# A nanobody against a KTSC domain-containing protein

A glutamate projects from a helix of the target, a KTSC domain-containing protein from Sphingomonadaceae, placing a negative charge beside a stretch of hydrophobic side chains. The binder is a nanobody (VHH) that covers this site. Every structure and every effect on binding described here is computed, not measured.

Target sequence: MFDITSQAAIDTTAVHLKGRDGEFLYTTDGKPVQIVIYGPSSKQFSVIEARQTNRVLKRMNDNDGKHTAVAPEQRAAEQAEDLAELTVSFENLAYPPAGTLKGKELFQALYADSTLGFIPPQIIKAMKDWGNFKPGSTGN

Starting nanobody: DVQLQESGGGLVQAGGSLRLSCAASGSDIKFYSMGWWRQAPGKEREFVARIRGGTEITLADSVKGRFTISIDSAENTLALQMNRLKPEDTAVYYCFAWDFDFYWGQGTQVTVSS

This is the structural model for those sequences.
């Protein structure tokens, strides 16, 4: 019996991070500093969309169907959680403040660090650029 | 500053049809998905339909076989064709879009009389 799922591919992409000055980051031996993320066909994309949908609907339903403003701190925490879900790995990138945290907890700690606020926008931009389609576009 | 605008709502007899449209305006914003929520009086807002990547369609069980979601490339709009409408389809229908941020419109009223 051959398990055909062994031939499945999971799309990922590496985001070569830029520093605060807008220049690409490298290690001293010339390796790119990268965050690897899941692509648009991934389960993680669906999890993020579903989670954001639930947040929005719950806030509307809890406020009698009216729009609810979200505090900046809460918005930042939700973003860090979602970006952590999207993240496969850090490559050539150390984050010592996380101590012994690994996986999603490590990723979330980095994304929640306000002193590194230049990082989350780069990940979000990469996802928006990668999976783009417009209303009226077939995309394919 | 994405703006979504629904249109096409109204009053219709049970068994009838309506076609809702949603137009997006703003800068050159692209979305991963667009769709429709609805909220009936006294009920929670609920999912109706979604189209992802322009081709992957998901419909709520309550509307399968009756509603069709599509992207109208000529009009550059999202559409919801609602057939064989029932009184329980009465709700405000909201267009939504997602690109790691959610956007939604003000809604359009659909009323299905028995």
């Amino acid at each position: 019996m051959f398990d055909i799922t062994s031939q499945a591919a999971i799309d990922t992409t590496a985001v070569h991070l830029k520093g605060r000055d807008g220049e690409f980051l490298y290690t001293t031996d010339g390796k790119p500093v990268q965050i690897v993320i899941y692509g648009p066909s991934s389960k993680q994309f669906s999890v993020i969309e579903a989670r954001q949908t639930n947040r929005v609907l719950k806030r509307m339903n809890d406020n009698d169907g009216k729009h609810t403003a979200v505090a900046p701190e809460q918005r930042a925490a939700e973003q860090a959680e979602d970006l952590a879900e999207l993240t496969v790995s850090f490559e050539n990138l150390a984050y010592p403040p996380a101590g012994t945290l690994k996986g999603k907890e490590l990723f979330q700690a980095l994304y929640a660090d306000s002193t590194l606020g230049f990082i989350p926008p780069q990940i979000i931009k990469a996802m928006k650029d990668w999976g783009n389609f417009k209303p009226g576009s077939t995309g394919n | 500053d994405v703006q979504l605008q629904e249109s096409g709502g109204g009053l219709v007899q049970a068994g009838g049809s309506l076609r809702l449209s949603c137009a997006a305006s703003g800068s050159d914003i692209k979305f991963y998905s667009m769709g429709w929520w609805r909220q009936a009086p006294g009920k929670e807002r609920e999912f109706v339909a979604r189209i992802r990547g322009g081709t992957e369609i998901t419909l709520a069980d309550s509307v399968k076989g009756r509603f069709t979601i599509s992207i109208d490339s000529a009009e550059n709009t999202l559409a919801l064709q609602m057939n064989r409408l029932k009184p329980e389809d009465t709700a405000v229908y909201y267009c939504f879009a997602w690109d790691f941020d959610f956007y939604w419109g003000q809604g359009t009223q659909v009323t299905v009389s028995s």

Numbering is sequential along each chain, without an antibody scheme. The glutamate is target E49, initially met by binder S33 in CDR1 and R52 in CDR2. CDR3 lies along the same helix and reaches target K128, while the framework covers target V56, L57 and M60. All substitutions are in the binder, and each mutant is compared with the working design, the best so far.

## CDR3 and its neighbouring loops

What does Y103G do at the end of CDR3?

Y103G leaves predicted affinity about the same and is not kept. The tyrosine only grazes target K128, and glycine has no lasting partner. Some framework contacts with target V56, M60 and N61 also disappear, at no evident cost.

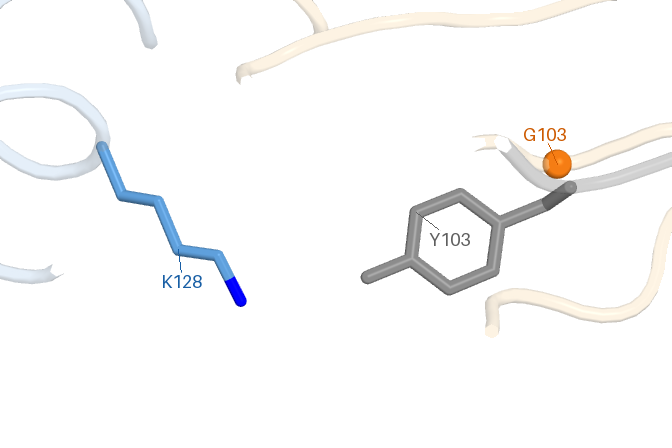
Y103G near target K128, with the old side chain in gray, the new one in orange and target residues in blue. Dashes in these pictures mark polar contacts in a single prediction; the text goes by what most predictions agree on, which may be fewer bonds.

How does K30R/S33A/F102Q fare?

The modelled interaction gets weaker. In an altered pose, binder R30 loses the lysine's contacts with target N132 and F133, and A33 cannot keep the serine's hydrogen bond to target E49. Binder F102 covered target Q52, T53 and V56, whereas glutamine reaches only V56. Any of these losses could contribute.

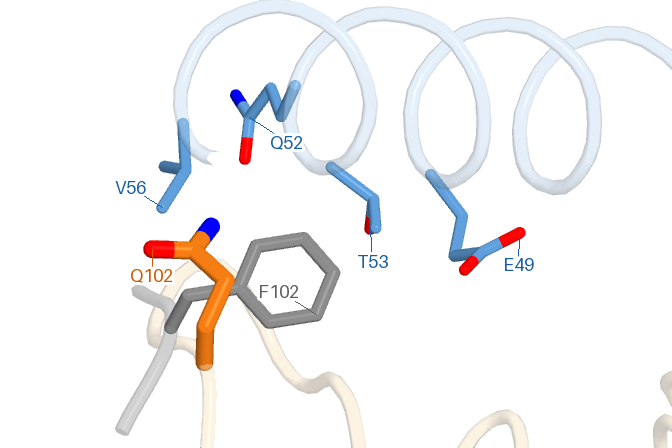
F102Q beside target E49, Q52, T53 and V56.

What follows from R52H/D101L/F102W?

This mutant is expected to reduce affinity sharply. It cannot be placed reliably on the target, so its contacts are unknown. Binder R52 and D101 formed salt bridges with target E49 and K128, respectively, and removing both charges is a plausible cause, though the bulky tryptophan may also matter.

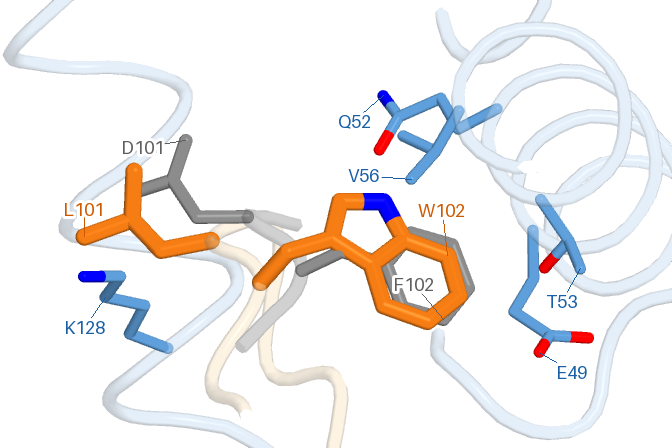
F102W and D101L with target E49, Q52, T53, V56 and K128.

And F31L/S33P/F100I?

The modelled interaction gets much weaker, again without a trustworthy arrangement. Previously, binder F31 bonded backbone to backbone with target F133, S33 bonded to target E49, and F100 met target Q52 and L86. Proline removes the serine hydroxyl and may distort CDR1, but its effect is not isolated.

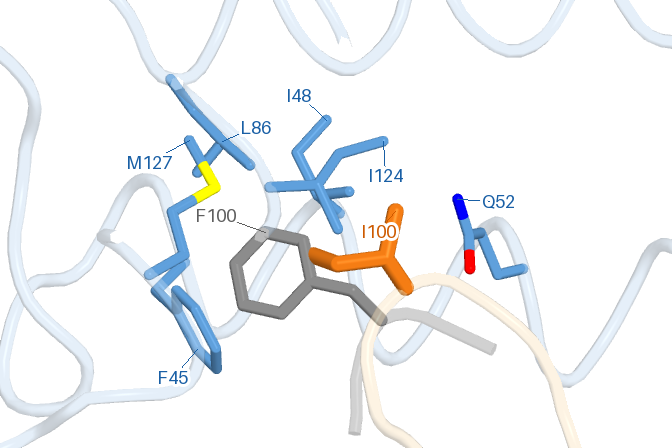
F100I among target F45, I48, Q52, L86, I124 and M127.

What does F102L do alone?

F102L is expected to enhance affinity and enters the working design. Leucine retains contact with target T53 and V56 but gives up Q52. A smaller hydrophobic side chain may sit more comfortably against this helix, although the contacts alone do not explain the gain.

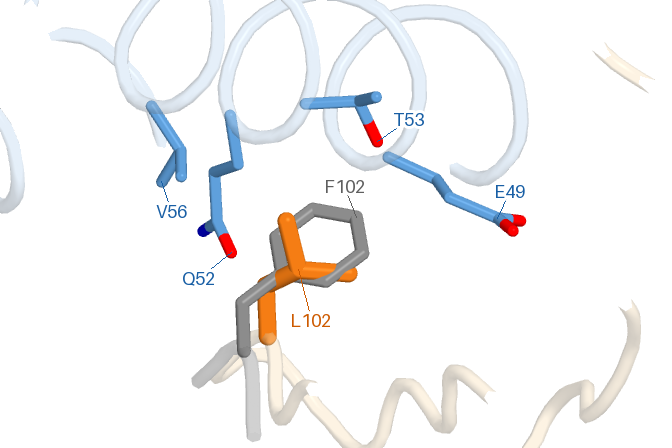
F102L against target E49, Q52, T53 and V56.

## CDR1

How does the interface respond to K30Y?

The modelled interaction gets weaker. In the working design, binder K30 lies along target N132, F133 and K134, with a backbone hydrogen bond to N132. Tyrosine holds none of these, and the repositioned nanobody loses the bond from its F100 backbone to target Q52. Arginine also lost contact here, suggesting that lysine's fit involves more than charge.

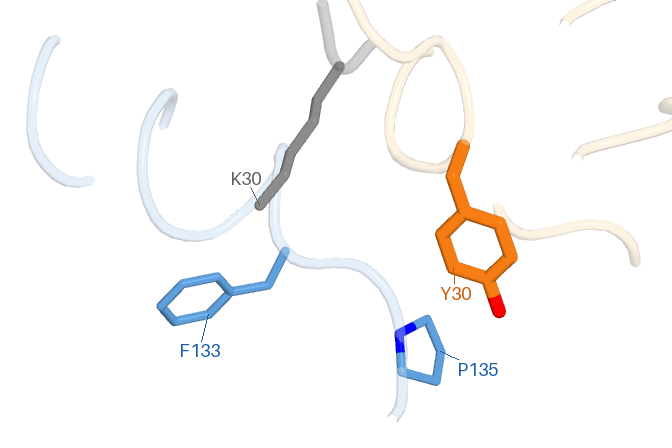
K30Y near target F133 and P135, with the old binder overlaid on the new pose.

What happens with S33Q?

A large drop in affinity is predicted. Serine hydrogen-bonds to target E49, whereas glutamine merely brushes E49 and F133. The nanobody moves, and its F100 leaves target I48, D82 and L83. The longer side chain, though polar, seems unable to reproduce the serine's close bond.

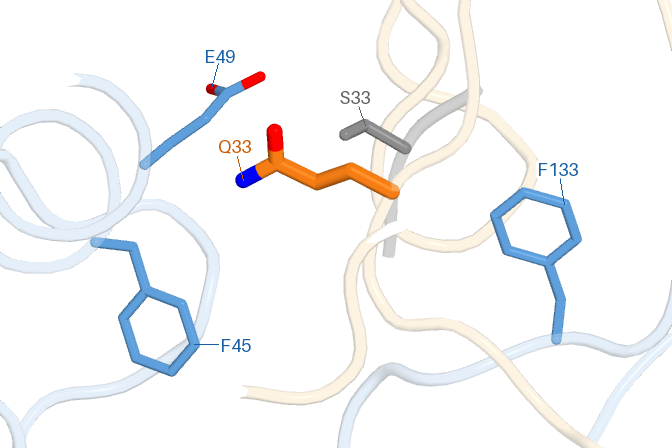
S33Q beside target F45, E49 and F133.

## CDR2 and CDR3

What is the effect of R52F/G53R/F100W?

The modelled interaction gets stronger, and all three substitutions are carried forward. As the pose adjusts, binder F52 trades the salt bridge with target E49 for broad contact across P40, S41, F45, S46 and E49. Binder R53 reaches target P40. Binder W100 loses a backbone bond to target Q52 but adds L86 to the largely hydrophobic patch of I48, D82, L83, I124 and M127. Better surface coverage may explain the gain, but no single substitution can be credited.

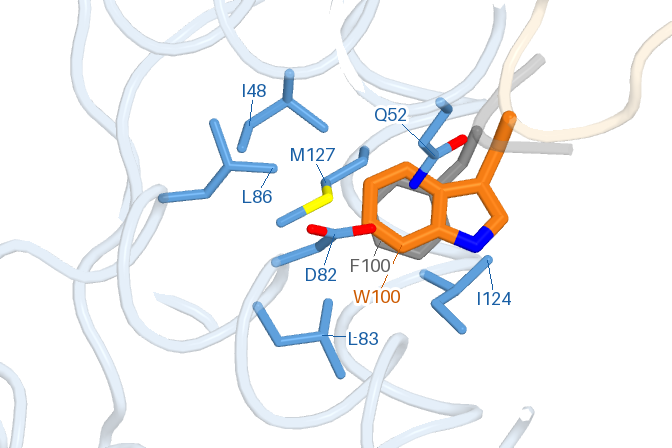
F100W among target I48, Q52, D82, L83, L86, I124 and M127.

Where does R50T/D99H/L102P lead?

It is expected to reduce affinity greatly, and no dependable complex emerges. Binder R50 had a hydrogen bond to target S46 and a salt bridge with E49, L102 covered target T53 and V56, and D99 hardly reached target K128. Losing the arginine or constraining CDR3 with proline could each be costly.

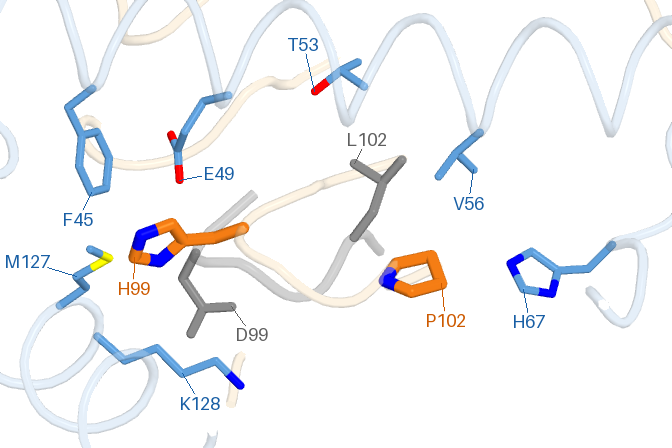
D99H and L102P with target residues including T53, V56 and K128.

How does F52M/E56W/W100H compare?

The modelled interaction becomes far weaker. Binder M52 keeps target P40, F45 and S46 but loses S41 and E49. Binder W56 replaces a hydrogen bond to target S46 with contact along S42, K43 and S46. Binder H100 retains target M127 but leaves most of the hydrophobic patch, for which histidine is probably too small and polar.

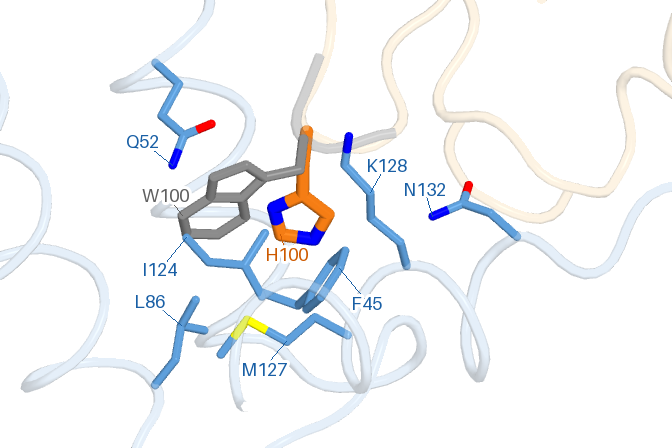
W100H with target residues including F45, L86, I124, M127 and K128.

What comes of R53N/F96L/D101T?

Predicted affinity falls steeply. Binder N53 keeps target P40 and adds a hydrogen bond to S41, and L96 still meets target T53. However, binder T101 cannot form the salt bridge with target K128, and framework W37 and W104 lose target M60. These losses may outweigh the new bond.

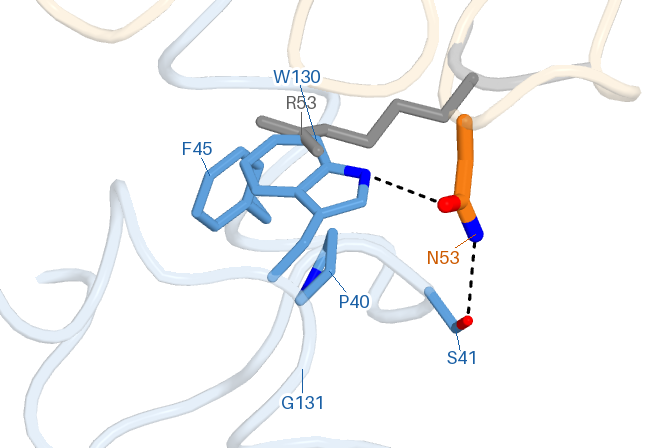
R53N near target P40, S41, F45, W130 and G131.

What about S33K/W98R/W100F?

The modelled interaction gets much weaker, despite a new salt bridge between binder K33 and target E49. With the nanobody reoriented, R98 hydrogen-bonds to target T53 and the E49 backbone but loses the tryptophan's contacts with F45 and Q52. Binder F100 keeps most of the hydrophobic patch. Added polar bonds apparently fail to compensate for the altered fit.

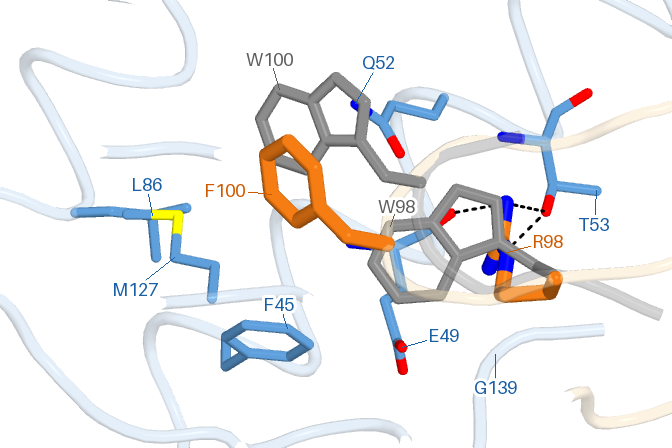
W100F and W98R with target residues including F45, E49, Q52, T53 and L86.

What does R53F do by itself?

Expected affinity is essentially unchanged, so the working design keeps arginine. Phenylalanine meets target F45 in place of P40. Elsewhere, binder S33 regains its hydrogen bond to target E49, while binder R50 and E56 lose theirs to target S46. Position 53 does not appear to need a positive charge.

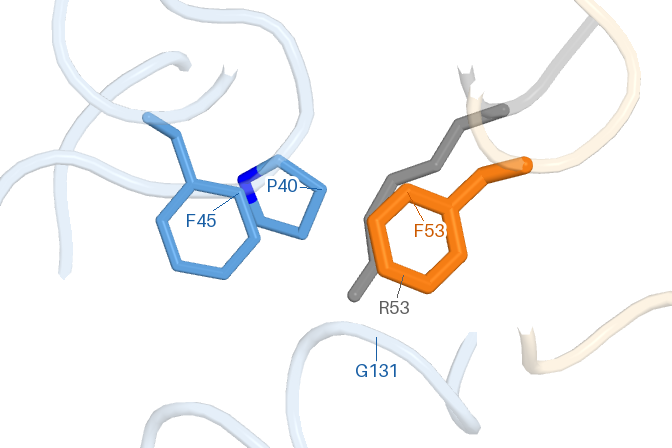
R53F beside target P40, F45 and G131.

## Across the three loops

How does F31R/R50N/R53K turn out?

It is expected to reduce affinity substantially. Binder R31 loses the phenylalanine's contact with target N132, and K53 leaves target P40, only skimming M127 and G131. Binder N50 offers target E49 a hydrogen bond in place of a salt bridge and no longer bonds to S46. Both CDR1 and CDR2 seem to loosen.

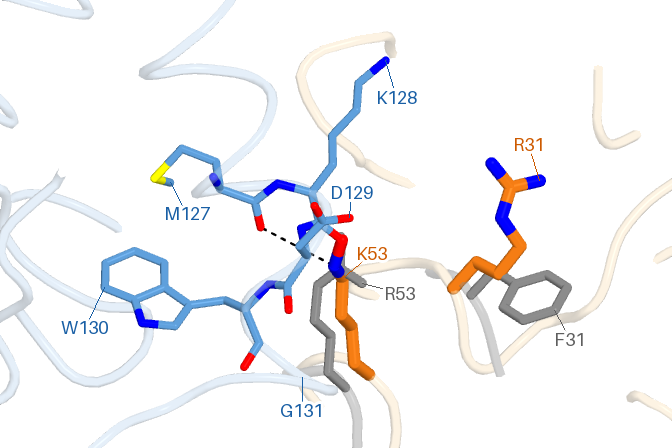
R53K and F31R near target M127 through G131, with the old binder overlaid on the new pose.

What does E56D/W100F/L102Q change?

The modelled interaction gets far weaker. The shorter binder D56 loses the bond to target S46, and F100 gains target F45 but gives up I48, D82 and L83. Binder Q102 again touches only target V56. Conservative substitutions can shed useful contacts, though the cost cannot be apportioned here.

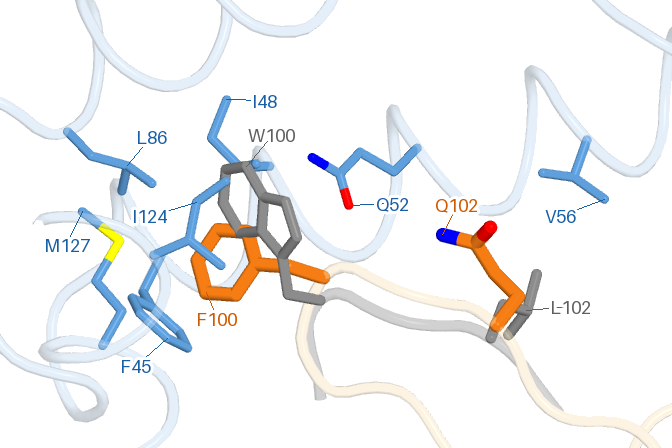
W100F and L102Q with target F45, I48, Q52, V56, L86, I124 and M127.

What results from D28N/F52R/I57T?

This mutant is expected to enhance affinity and becomes the working design. Binder N28 reaches target K134, where aspartate had no stable partner. The restored binder R52 exchanges the ring's broad contact for a salt bridge with target E49 and a hydrogen bond to the S46 backbone. In the adjusted pose, binder Y32 covers target P40 and F45, perhaps making up for the departed ring. Binder position 57 has no persistent contact before or after, and the individual contributions remain unresolved.

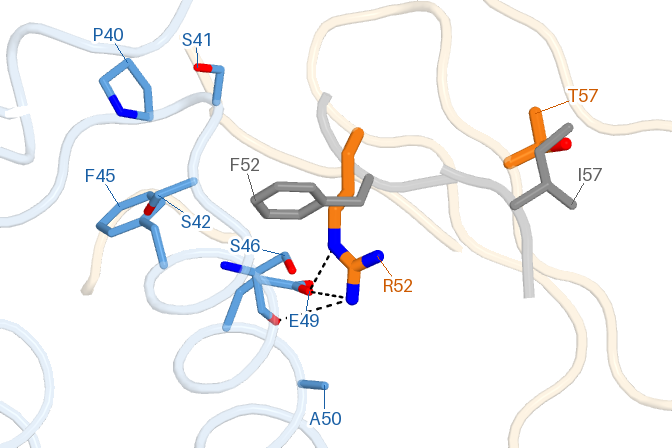
F52R and I57T with target residues including P40, F45, S46 and E49.

## The whole interface

The best design overall carries D28N/G53R/I57T/F100W/F102L, and its modelled interaction is far stronger than that of the starting nanobody.

Final nanobody: DVQLQESGGGLVQAGGSLRLSCAASGSNIKFYSMGWWRQAPGKEREFVARIRRGTETTLADSVKGRFTISIDSAENTLALQMNRLKPEDTAVYYCFAWDWDLYWGQGTQVTVSS

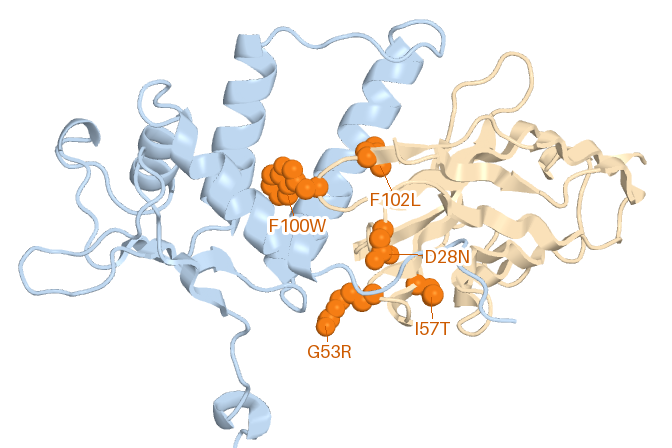
The final complex, with the target in pale blue, the binder in pale orange and side chains that differ from the start as orange spheres.

The predictions favor surrounding target E49 with a small hydrogen-bond donor, binder S33, and the arginines at binder positions 50 and 52, although phenylalanine at 52 also appears in an improved mutant. In CDR3, they favor aromatic W98 against target F45 and Q52, a large ring at 100 in the patch around target L86, I124 and M127, acidic D101 opposite target K128, and leucine at 102 against target T53 and V56. Of these CDR3 preferences, only the leucine rests on a single substitution. Binder K30 and the F31 backbone hold the target loop around F133, while framework tryptophans cover target M60.

Binder positions 53 and 103 each tolerate a very different side chain. The predictions argue most directly against glutamine at 33 and tyrosine at 30. Combined mutants also caution against prolines at 33 or 102, polar replacements at 98, 100 or 102, and removing the charges at 50 or 101.